User: The target is 50S ribosomal protein L6 from an archaeon, and the binder is a 69-residue minibinder.
Target sequence: MDSKILIPQGTNVEIINDMIKVKGKYGKVEKKFNSYDLQINANSKEVIISAKTDKKREKKLLNTYYSHINNMIKGANNKVLYKLKLVFSHFPVSLEVKGSELIIKNFLGEKAPRRAKILDGVTVKVTGKDLTVEGIDIEKTSQTAANIEQAGKIKNKDRRIFQDGIYVVEKDGKLIK
Starting binder sequence: NEEDEKIAKLFRETIKIFGEILHILNEKIKKTKSGKIKEKLEELRRKVFHSALAVYDAYSEFLKEIEKQ

The two are predicted to dock like this:
Amino acid sequence: MDSKILIPQGTNVEIINDMIKVKGKYGKVEKKFNSYDLQINANSKEVIISAKTDKKREKKLLNTYYSHINNMIKGANNKVLYKLKLVFSHFPVSLEVKGSELIIKNFLGEKAPRRAKILDGVTVKVTGKDLTVEGIDIEKTSQTAANIEQAGKIKNKDRRIFQDGIYVVEKDGKLIK
Amino acid sequence: NEEDEKIAKLFRETIKIFGEILHILNEKIKKTKSGKIKEKLEELRRKVFHSALAVYDAYSEFLKEIEKQ
Repeated sequence: MDSKILIPQGTNVEIINDMIKVKGKYGKVEKKFNSYDLQINANSKEVIISAKTDKKREKKLLNTYYSHINNMIKGANNKVLYKLKLVFSHFPVSLEVKGSELIIKNFLGEKAPRRAKILDGVTVKVTGKDLTVEGIDIEKTSQTAANIEQAGKIKNKDRRIFQDGIYVVEKDGKLIK
Repeated sequence: NEEDEKIAKLFRETIKIFGEILHILNEKIKKTKSGKIKEKLEELRRKVFHSALAVYDAYSEFLKEIEKQ
């Protein structure tokens, strides 16, 4: 009993030592599988999933891996992109990506820098007052964008929305706020 | 020069007024019970917010140009 998954152009699938490795346009995804239950092979055009028997349990497992491998291919070829904008009125703010953090210096003239955690697999790029936050994991990417916006929030005195801060302004080309 | 300073001042005042509009809109949205009316107010806020960003961008470009002089 076999299922076949077409490999899109520009995507590579390798199977090495019970590991499925998918390399797509934007990244790599890996998954370990149990070789006793299923035979999984790949060539340049397709992934072939074979069950050793036609029993109900093995059919369900085959369908599970079919869906999982399709999701791995999609995940390696899609990414979420947030655009953020740095706004300041008086104190010039500098932004630096350092390790797993965005460092926000001189925000409102503060001596201590503000910090926003960048979750694993998420890329933050700074160009002048513009930032991009991108990754293939939607939850981690959105949380990283939120961390940056939260780090630039003014507490205790400010009731106005549009002021000094770092604002999430777009998601995947659509304006948000 | 005196003209440049007047333009910069007007930009800053305009940005401040956008901030006040957004604050009042947020308070109004919080008080709005109707989901339909609230959705329309949120759409208005989005438009005002992005208009404020455009003005901020123009102000930032203006400051860069006068610094070159």
The structures and binding effects discussed here all come from computation; none has been measured at the bench. Is p.Asn26Tyr + p.Tyr56Trp deleterious to binding of the target?

Reply: Yes, the pair is predicted to be deleterious. In the parent sequence, Tyr56 on helix 2 packs against target Val87 and Lys129 and hydrogen-bonds to Lys129 and the backbone of Phe88. Asn26, on helix 1, has no steady contact. The model gives no reliable placement for either new side chain. One likely factor is that Trp56 is bulkier and lacks tyrosine's hydroxyl. The parent sequence stays unchanged.

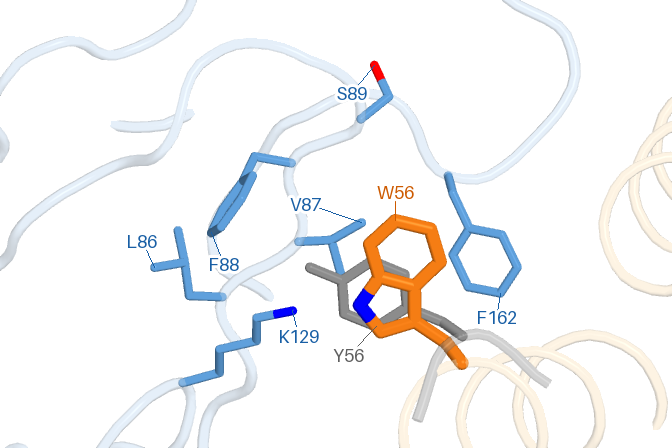
p.Tyr56Trp beside target Val87, Phe88 and Lys129, with the old side chain in gray, the new one in orange and the target's residues in blue. These views use one predicted model apiece and draw its polar contacts as dashes; only those that persist from model to model count as bonds in the text.

User: Can you tell me whether p.Lys16Glu + p.Gly19Trp + p.Phe49Ala improves or worsens binding to the target?

Reply: It worsens it, according to the prediction. Phe49, on helix 2, packs on target Phe162, Tyr167, Val169 and Lys177. Lys16 and Gly19, on helix 1, make only marginal contact around Arg160 and Phe162. The new arrangement can't be modelled with confidence, but alanine is far smaller than phenylalanine and probably leaves much of that greasy surface uncovered. The three mutations aren't separated, and none is kept.

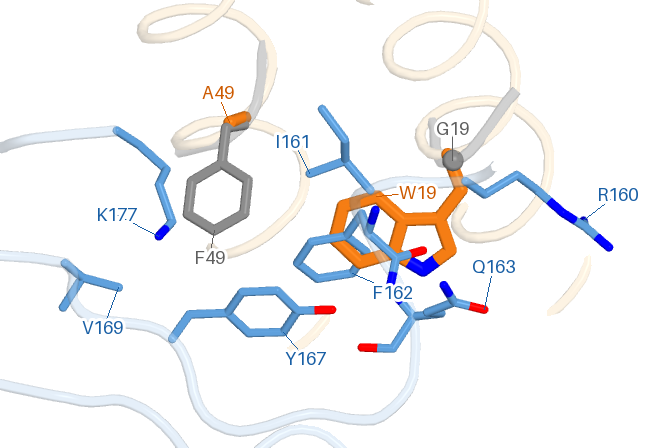
p.Gly19Trp and p.Phe49Ala, laid onto the earlier design's pose, near target Arg160, Phe162, Tyr167 and Lys177.

User: What's the binding outcome of p.Tyr56His + p.Ser60Phe, both on helix 2?

Reply: A predicted improvement. His56 keeps Tyr56's hydrogen bonds to Lys129 and the Phe88 backbone, still packs on Val87 and Lys129, and adds packing on Phe88. Ser60 had only a hydrogen bond to Lys129; Phe60 instead packs on Phe88, Gly128 and Lys129. Elsewhere, binder Arg12 now packs on Ser89 and His90, and Arg46 on Lys177, while His50 loses Val169. The added aromatic surface plausibly helps. Both mutations carry forward into a new parent sequence.

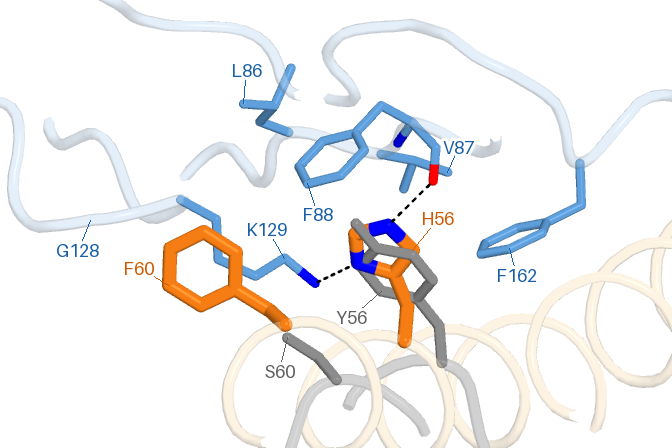
p.Tyr56His and p.Ser60Phe near target Val87, Phe88, Gly128 and Lys129.

User: From that parent, is p.Arg12Trp + p.Phe49Leu deleterious to binding of the target?

Reply: Yes, strongly so by prediction. Arg12, on helix 1, packs on target Ser89 and His90, while Phe49 covers Phe162, Tyr167 and Lys177. Neither replacement settles into a trustworthy position. Leucine is greasy but has no aromatic ring, which may matter among those neighbours; tryptophan also removes arginine's charge. The design can't say which change costs more, and the parent sequence stands.

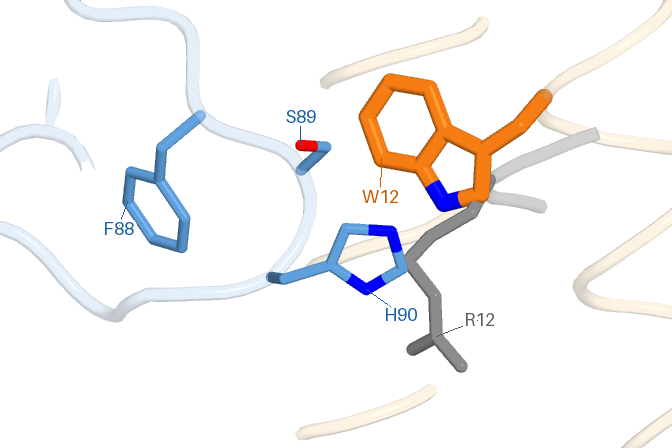
p.Arg12Trp near target Ser89 and His90.

User: Can you tell me whether p.Ala52Val + p.His56Asp improves or worsens binding to the target?

Reply: The prediction is that it worsens it. Ala52, on helix 2, packs on target Phe162. His56 packs on Val87, Phe88 and Lys129 and holds its two hydrogen bonds. No dependable pose emerges for the variant. Asp56 could in principle attract Lys129, but it has no ring to cover Val87 and Phe88, a plausible cost. Valine's share is unknown. Neither mutation is adopted.

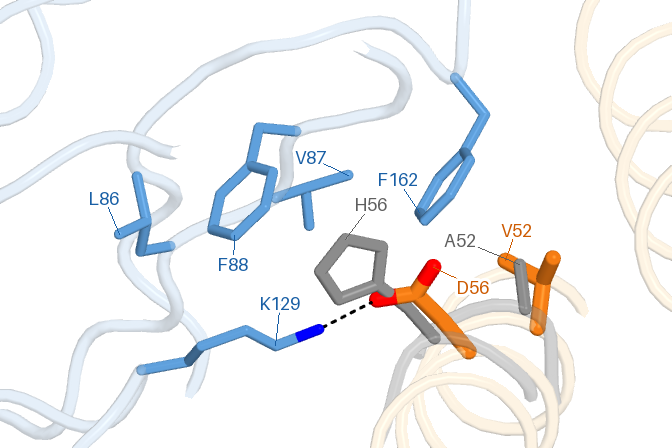
p.Ala52Val and p.His56Asp near target Val87, Phe88, Lys129 and Phe162.

User: What's the binding outcome of p.Leu22Ile + p.Arg46Glu + p.Phe49Leu?

Reply: A large predicted reduction. Leu22, on helix 1, packs on target Phe162; on helix 2, Arg46 packs on Lys177 and Phe49 on Phe162, Tyr167 and Lys177. The variant's contacts are too uncertain to read. This is the second design in which Phe49Leu accompanies a steep loss, consistent with a need for the aromatic ring, though its partners could contribute. The parent sequence is retained.

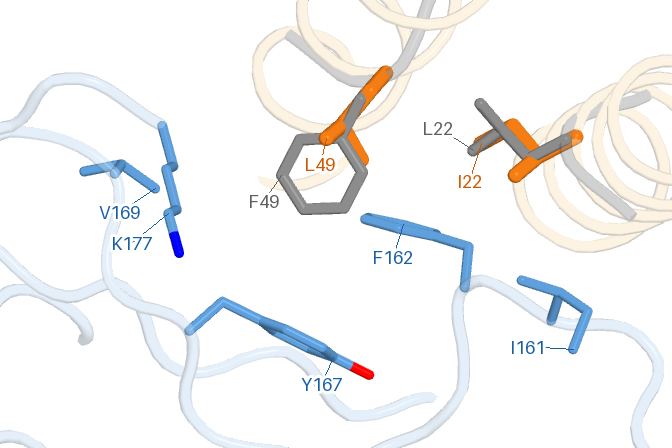
p.Leu22Ile and p.Phe49Leu near target Phe162, Tyr167 and Lys177.

User: Is p.Leu22Val + p.Phe49Ile + p.Asp57Glu deleterious to binding of the target?

Reply: Yes, and the predicted loss is large. Asp57, on helix 2, forms salt bridges with target Lys85 and Lys129, though it also lies close to the like-charged Asp130. Glutamate keeps the charge but is longer, so it may not fit the same spot. Ile49 again lacks phenylalanine's ring, and Val22 is smaller than leucine. With no confident pose to compare, the blame can't be divided. All three are dropped.

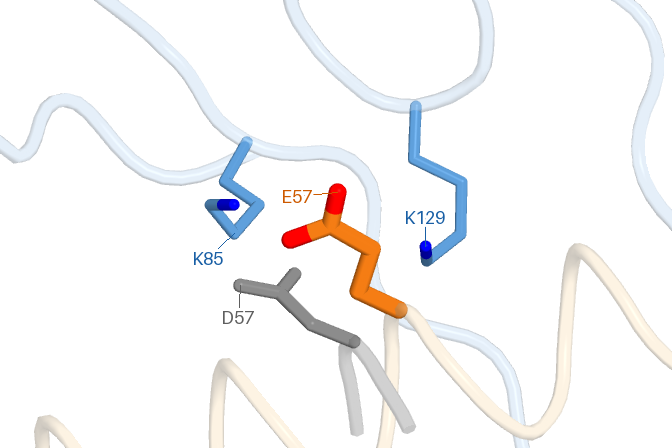
p.Asp57Glu near target Lys85 and Lys129.

User: Can you tell me whether p.Glu20Lys + p.Leu22Ile, both on helix 1, improves or worsens binding to the target?

Reply: Neither; the prediction is essentially neutral. Ile22 packs on target Phe162 just as Leu22 did, as might be expected of two greasy side chains of equal size. Glu20 packs on Arg160, whereas Lys20 has no steady contact, perhaps because it shares arginine's positive charge. Losing that contact has little net effect here. The parent sequence remains as it was.

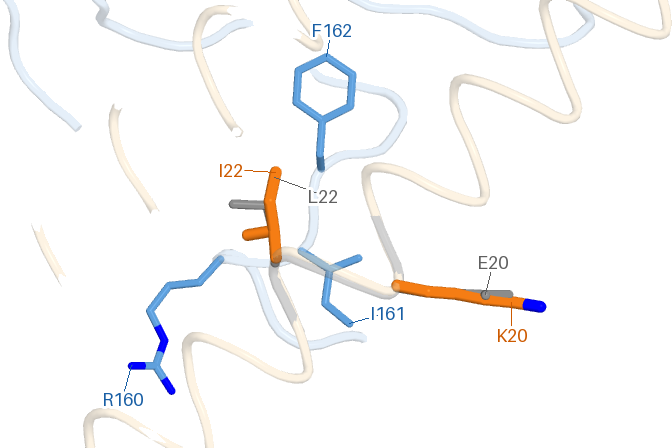
p.Glu20Lys and p.Leu22Ile near target Arg160 and Phe162.

User: What's the binding outcome of p.Ile15Ser + p.Ala52Met?

Reply: A reduction, by prediction. Ile15 on helix 1 and Ala52 on helix 2 both pack on target Phe162. The variant yields no reliable contacts. Serine is small and polar, so it probably covers Phe162 less well, while methionine is much bulkier than alanine and may crowd the same area. Either could be responsible. Neither is carried forward.

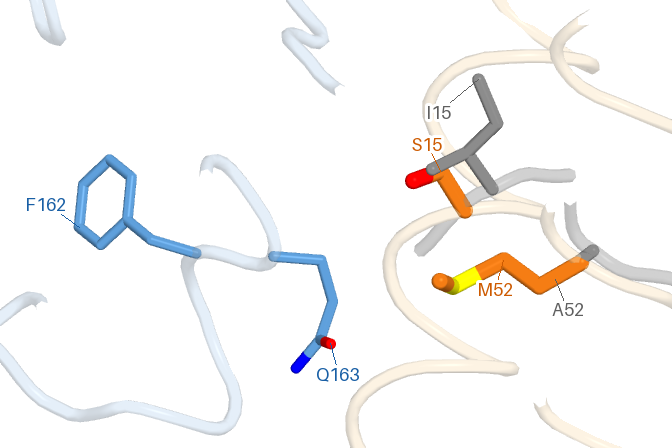
p.Ile15Ser and p.Ala52Met near target Phe162 and Gln163.

User: Is p.Arg45Gln + p.Leu53Tyr deleterious to binding of the target?

Reply: Yes, severely, in the model's estimate. Leu53, on helix 2, packs on target Lys85, Phe162 and Val169, whereas Arg45, on the same helix, has only slight contact with Lys177. Tyrosine is larger than leucine and brings a polar hydroxyl, so it may suit this greasy spot poorly. The variant's pose is uncertain, and the pair isn't separated. The parent sequence doesn't change.

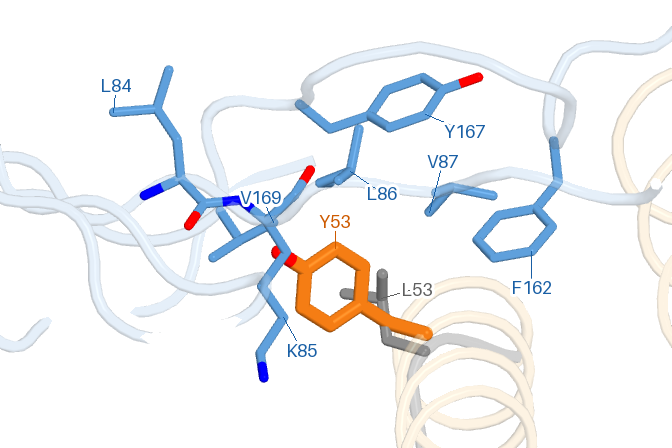
p.Leu53Tyr, laid onto the earlier design's pose, near target Lys85, Phe162 and Val169.

User: Can you tell me whether p.Ile15Leu + p.His56Arg improves or worsens binding to the target?

Reply: It worsens it, with a large predicted drop. His56 packs on target Val87, Phe88 and Lys129 and hydrogen-bonds to Lys129 and the Phe88 backbone. Arg56 would put a positive charge beside Lys129, a likely source of repulsion. Leu15 is a milder swap for the isoleucine packed on Phe162, but its effect isn't isolated, and the pose is unclear. Both are discarded.

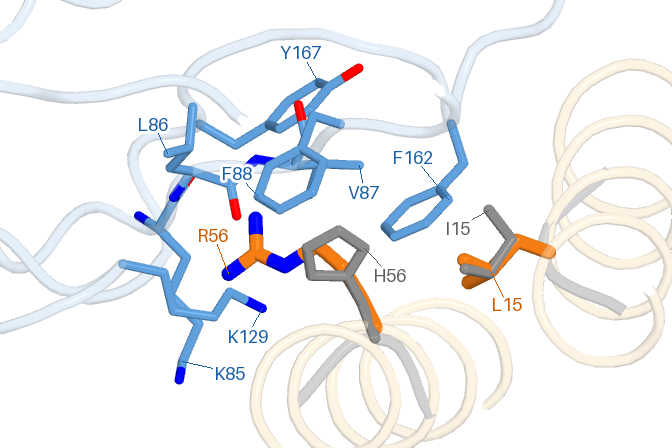
p.Ile15Leu and p.His56Arg, laid onto the earlier design's pose, near target Val87, Phe88, Lys129 and Phe162.

User: What's the binding outcome of p.Arg12Ser + p.Arg45Lys?

Reply: A predicted reduction. Arg12 packs on target Ser89 and His90; the shorter Ser12 gives up that packing for a hydrogen bond to the Ser89 backbone. Lys45 gains packing on Ile161, and binder Lys16 now packs on Ser89. Those gains evidently don't compensate, perhaps because serine covers so much less surface. The parent sequence is kept.

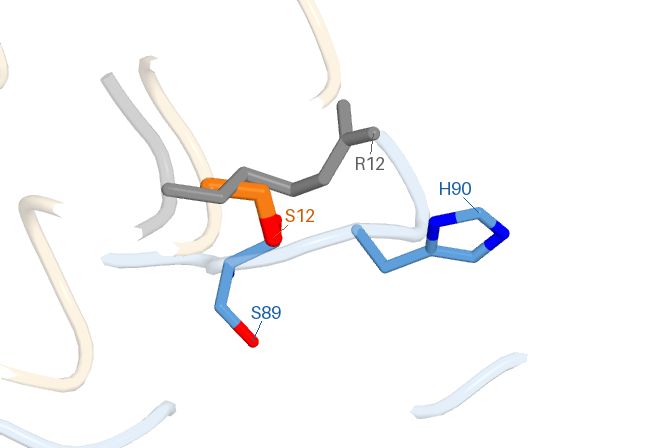
p.Arg12Ser near target Ser89 and His90.

User: Is p.Gly19Arg + p.His50Gln deleterious to binding of the target?

Reply: No; it is predicted to be advantageous. Gly19 barely reaches the target. Arg19 packs on Phe162 and Gln163, hydrogen-bonds to the Phe162 backbone and forms a salt bridge with Asp164. Gln50, on helix 2, keeps His50's packing on Leu175 but loses the hydrogen bond to the Ile176 backbone. Binder Asn26 and Phe49 both gain packing on Ile161. The new contacts at position 19 are the likeliest reason. Both mutations join the parent sequence.

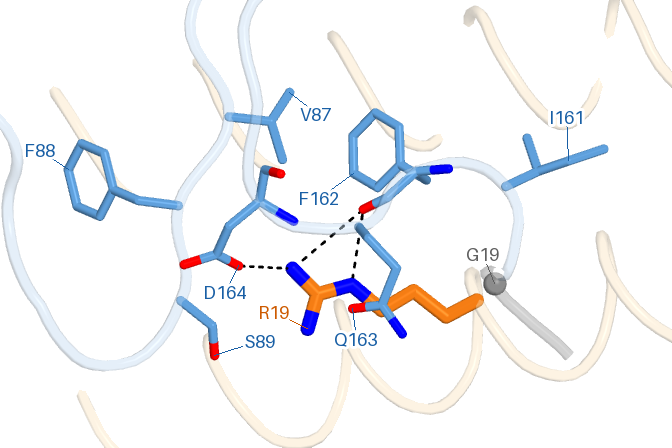
p.Gly19Arg near target Phe162, Gln163 and Asp164.

User: With those two in place, can you tell me whether p.Ile15Met + p.Asp57Ala improves or worsens binding to the target?

Reply: It worsens it, and by a wide margin in the prediction. Asp57 has salt bridges with target Lys85 and Lys129. Alanine has no charge, so it can't form them, which is a plausible main cost even though Asp130 lies nearby. Met15 replaces an isoleucine that packs on Phe162; its own effect is hidden by the pairing, and the pose isn't trustworthy. The parent sequence holds.

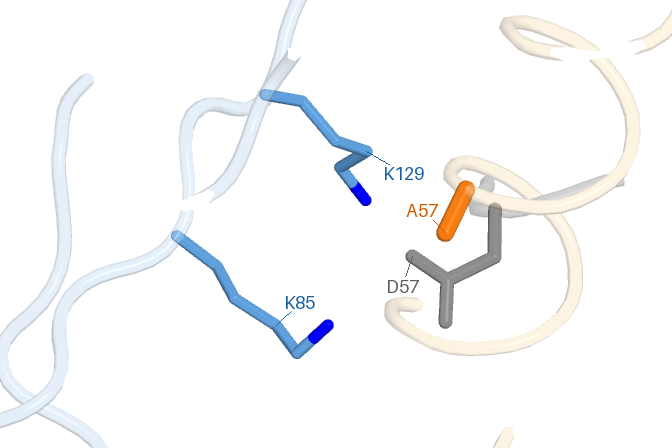
p.Asp57Ala, laid onto the earlier design's pose, near target Lys85 and Lys129.

User: What's the binding outcome of p.Arg19Asn + p.Phe60Trp?

Reply: A large predicted reduction. Asn19 still packs on target Phe162 and Gln163 but loses arginine's hydrogen bond to the Phe162 backbone and its salt bridge with Asp164, as expected for a shorter, uncharged side chain. Trp60 keeps Phe60's contacts with Phe88, Gly128 and Lys129. Nearby, binder Glu20 loses its salt bridge with Arg160, Leu22 its packing on Ile161, and His23 its packing on Arg160. Neither mutation is retained.

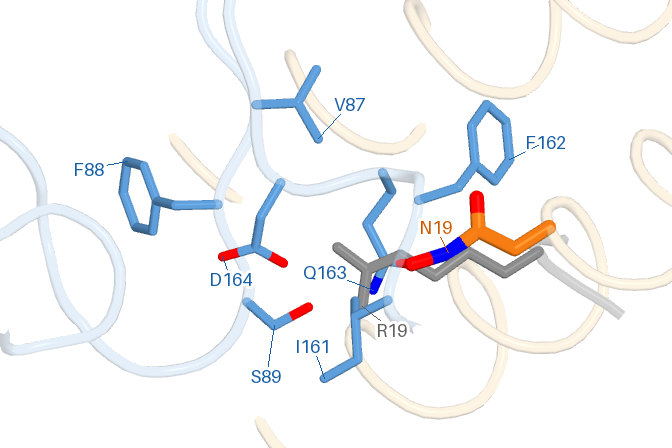
p.Arg19Asn near target Phe162, Gln163 and Asp164.

User: Is p.Ile15Met + p.Leu22Thr + p.Ala58Val deleterious to binding of the target?

Reply: No, the prediction is advantageous. Met15 still packs on target Phe162. Thr22 keeps leucine's packing on Ile161 and Phe162 and adds a hydrogen bond to the Phe162 backbone, which its hydroxyl makes possible. Position 58, on helix 2, has no steady contact before or after. Binder Phe18 gains Phe162, His23 gains Ile161, and Asn26 hydrogen-bonds to Asp158. Against that, Arg19 loses its hydrogen bond and salt bridge, and Glu20 its salt bridge. The contacts don't show which mutation matters most. All three enter the parent sequence.

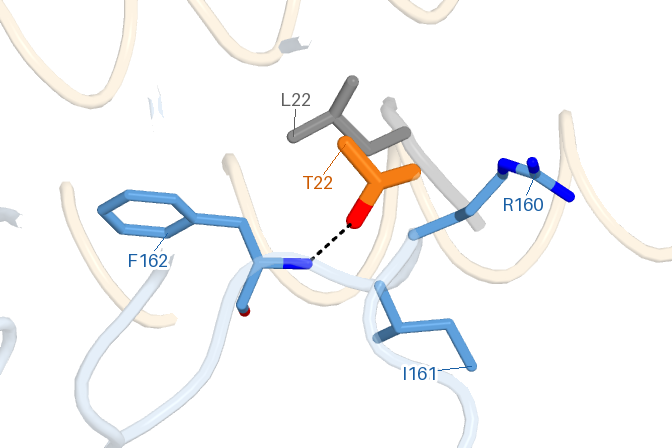
p.Leu22Thr near target Arg160, Ile161 and Phe162.

User: Can you tell me whether p.His23Glu + p.Arg45Gln improves or worsens binding to the target?

Reply: It improves it, by prediction. Glu23, on helix 1, packs on target Ile161 as His23 did. On helix 2, Gln45 still packs on Arg160 but removes the like charge that Arg45 held close to it, probably easing repulsion. Binder Asn26 also gains a hydrogen bond to Arg160. Arg45Gln appeared earlier beside Leu53Tyr in a much weaker predicted design, so its partner and background matter. Both mutations are kept.

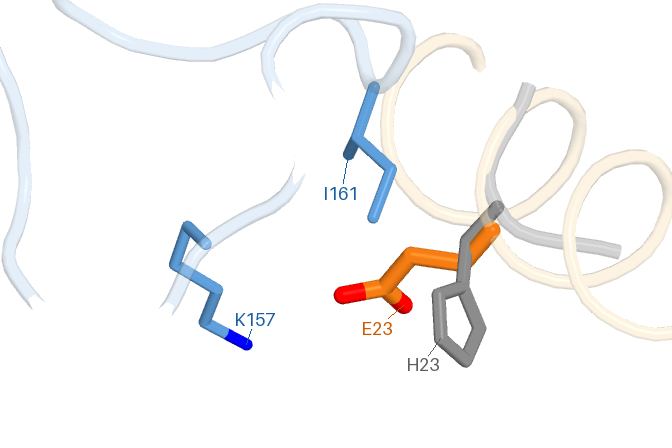
p.His23Glu near target Lys157 and Ile161.

User: Which design ends up best?

Reply: This last one, predicted to bind far better than the starting design. It combines Ile15Met, Gly19Arg, Leu22Thr, His23Glu, Arg45Gln, His50Gln, Tyr56His, Ala58Val and Ser60Phe.
Best binder sequence: NEEDEKIAKLFRETMKIFREITEILNEKIKKTKSGKIKEKLEELQRKVFQSALAVHDVYFEFLKEIEKQ

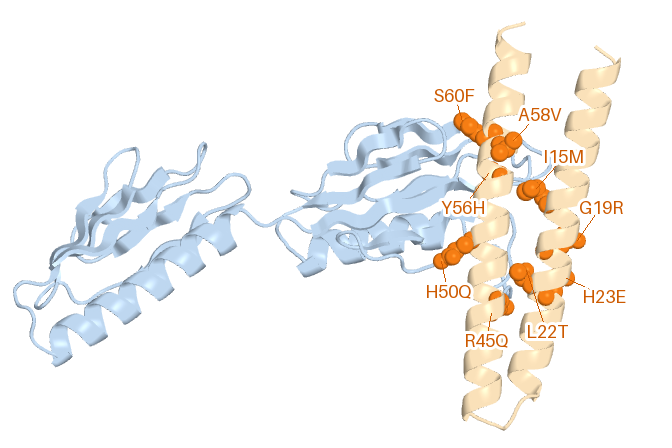
The whole final complex, with the target in pale blue, the binder in pale orange and the side chains that differ from the start as orange spheres.

User: So what does this target want from a binder?

Reply: The predictions favor a greasy core around target Phe162, flanked by well-placed polar and charged groups. Phe49 is best left aromatic: alanine, leucine and isoleucine all appear only in weakened designs. Leu53 and Ala52 also look worth keeping, though each was only changed alongside something else. Position 15 wants a greasy side chain, and methionine can serve. Position 22 accepts isoleucine or threonine in some combinations.

Toward Phe88 and Lys129, position 56 favors a ring that can also hydrogen-bond, as histidine does; tryptophan, aspartate and arginine all accompany losses. Phe60 adds useful aromatic cover. Asp57 seems to need both its negative charge and its short length to pair with Lys85 and Lys129. Arg12 suits Ser89 and His90 better than serine or tryptophan appears to, and arginine looks favorable at position 19.

Near Arg160, the advice is to avoid extra positive charge: neutral Gln45 fits, and Glu42 forms a salt bridge there in the best design. Because every design changed at least two residues, these remain predicted preferences, not proven single-residue effects.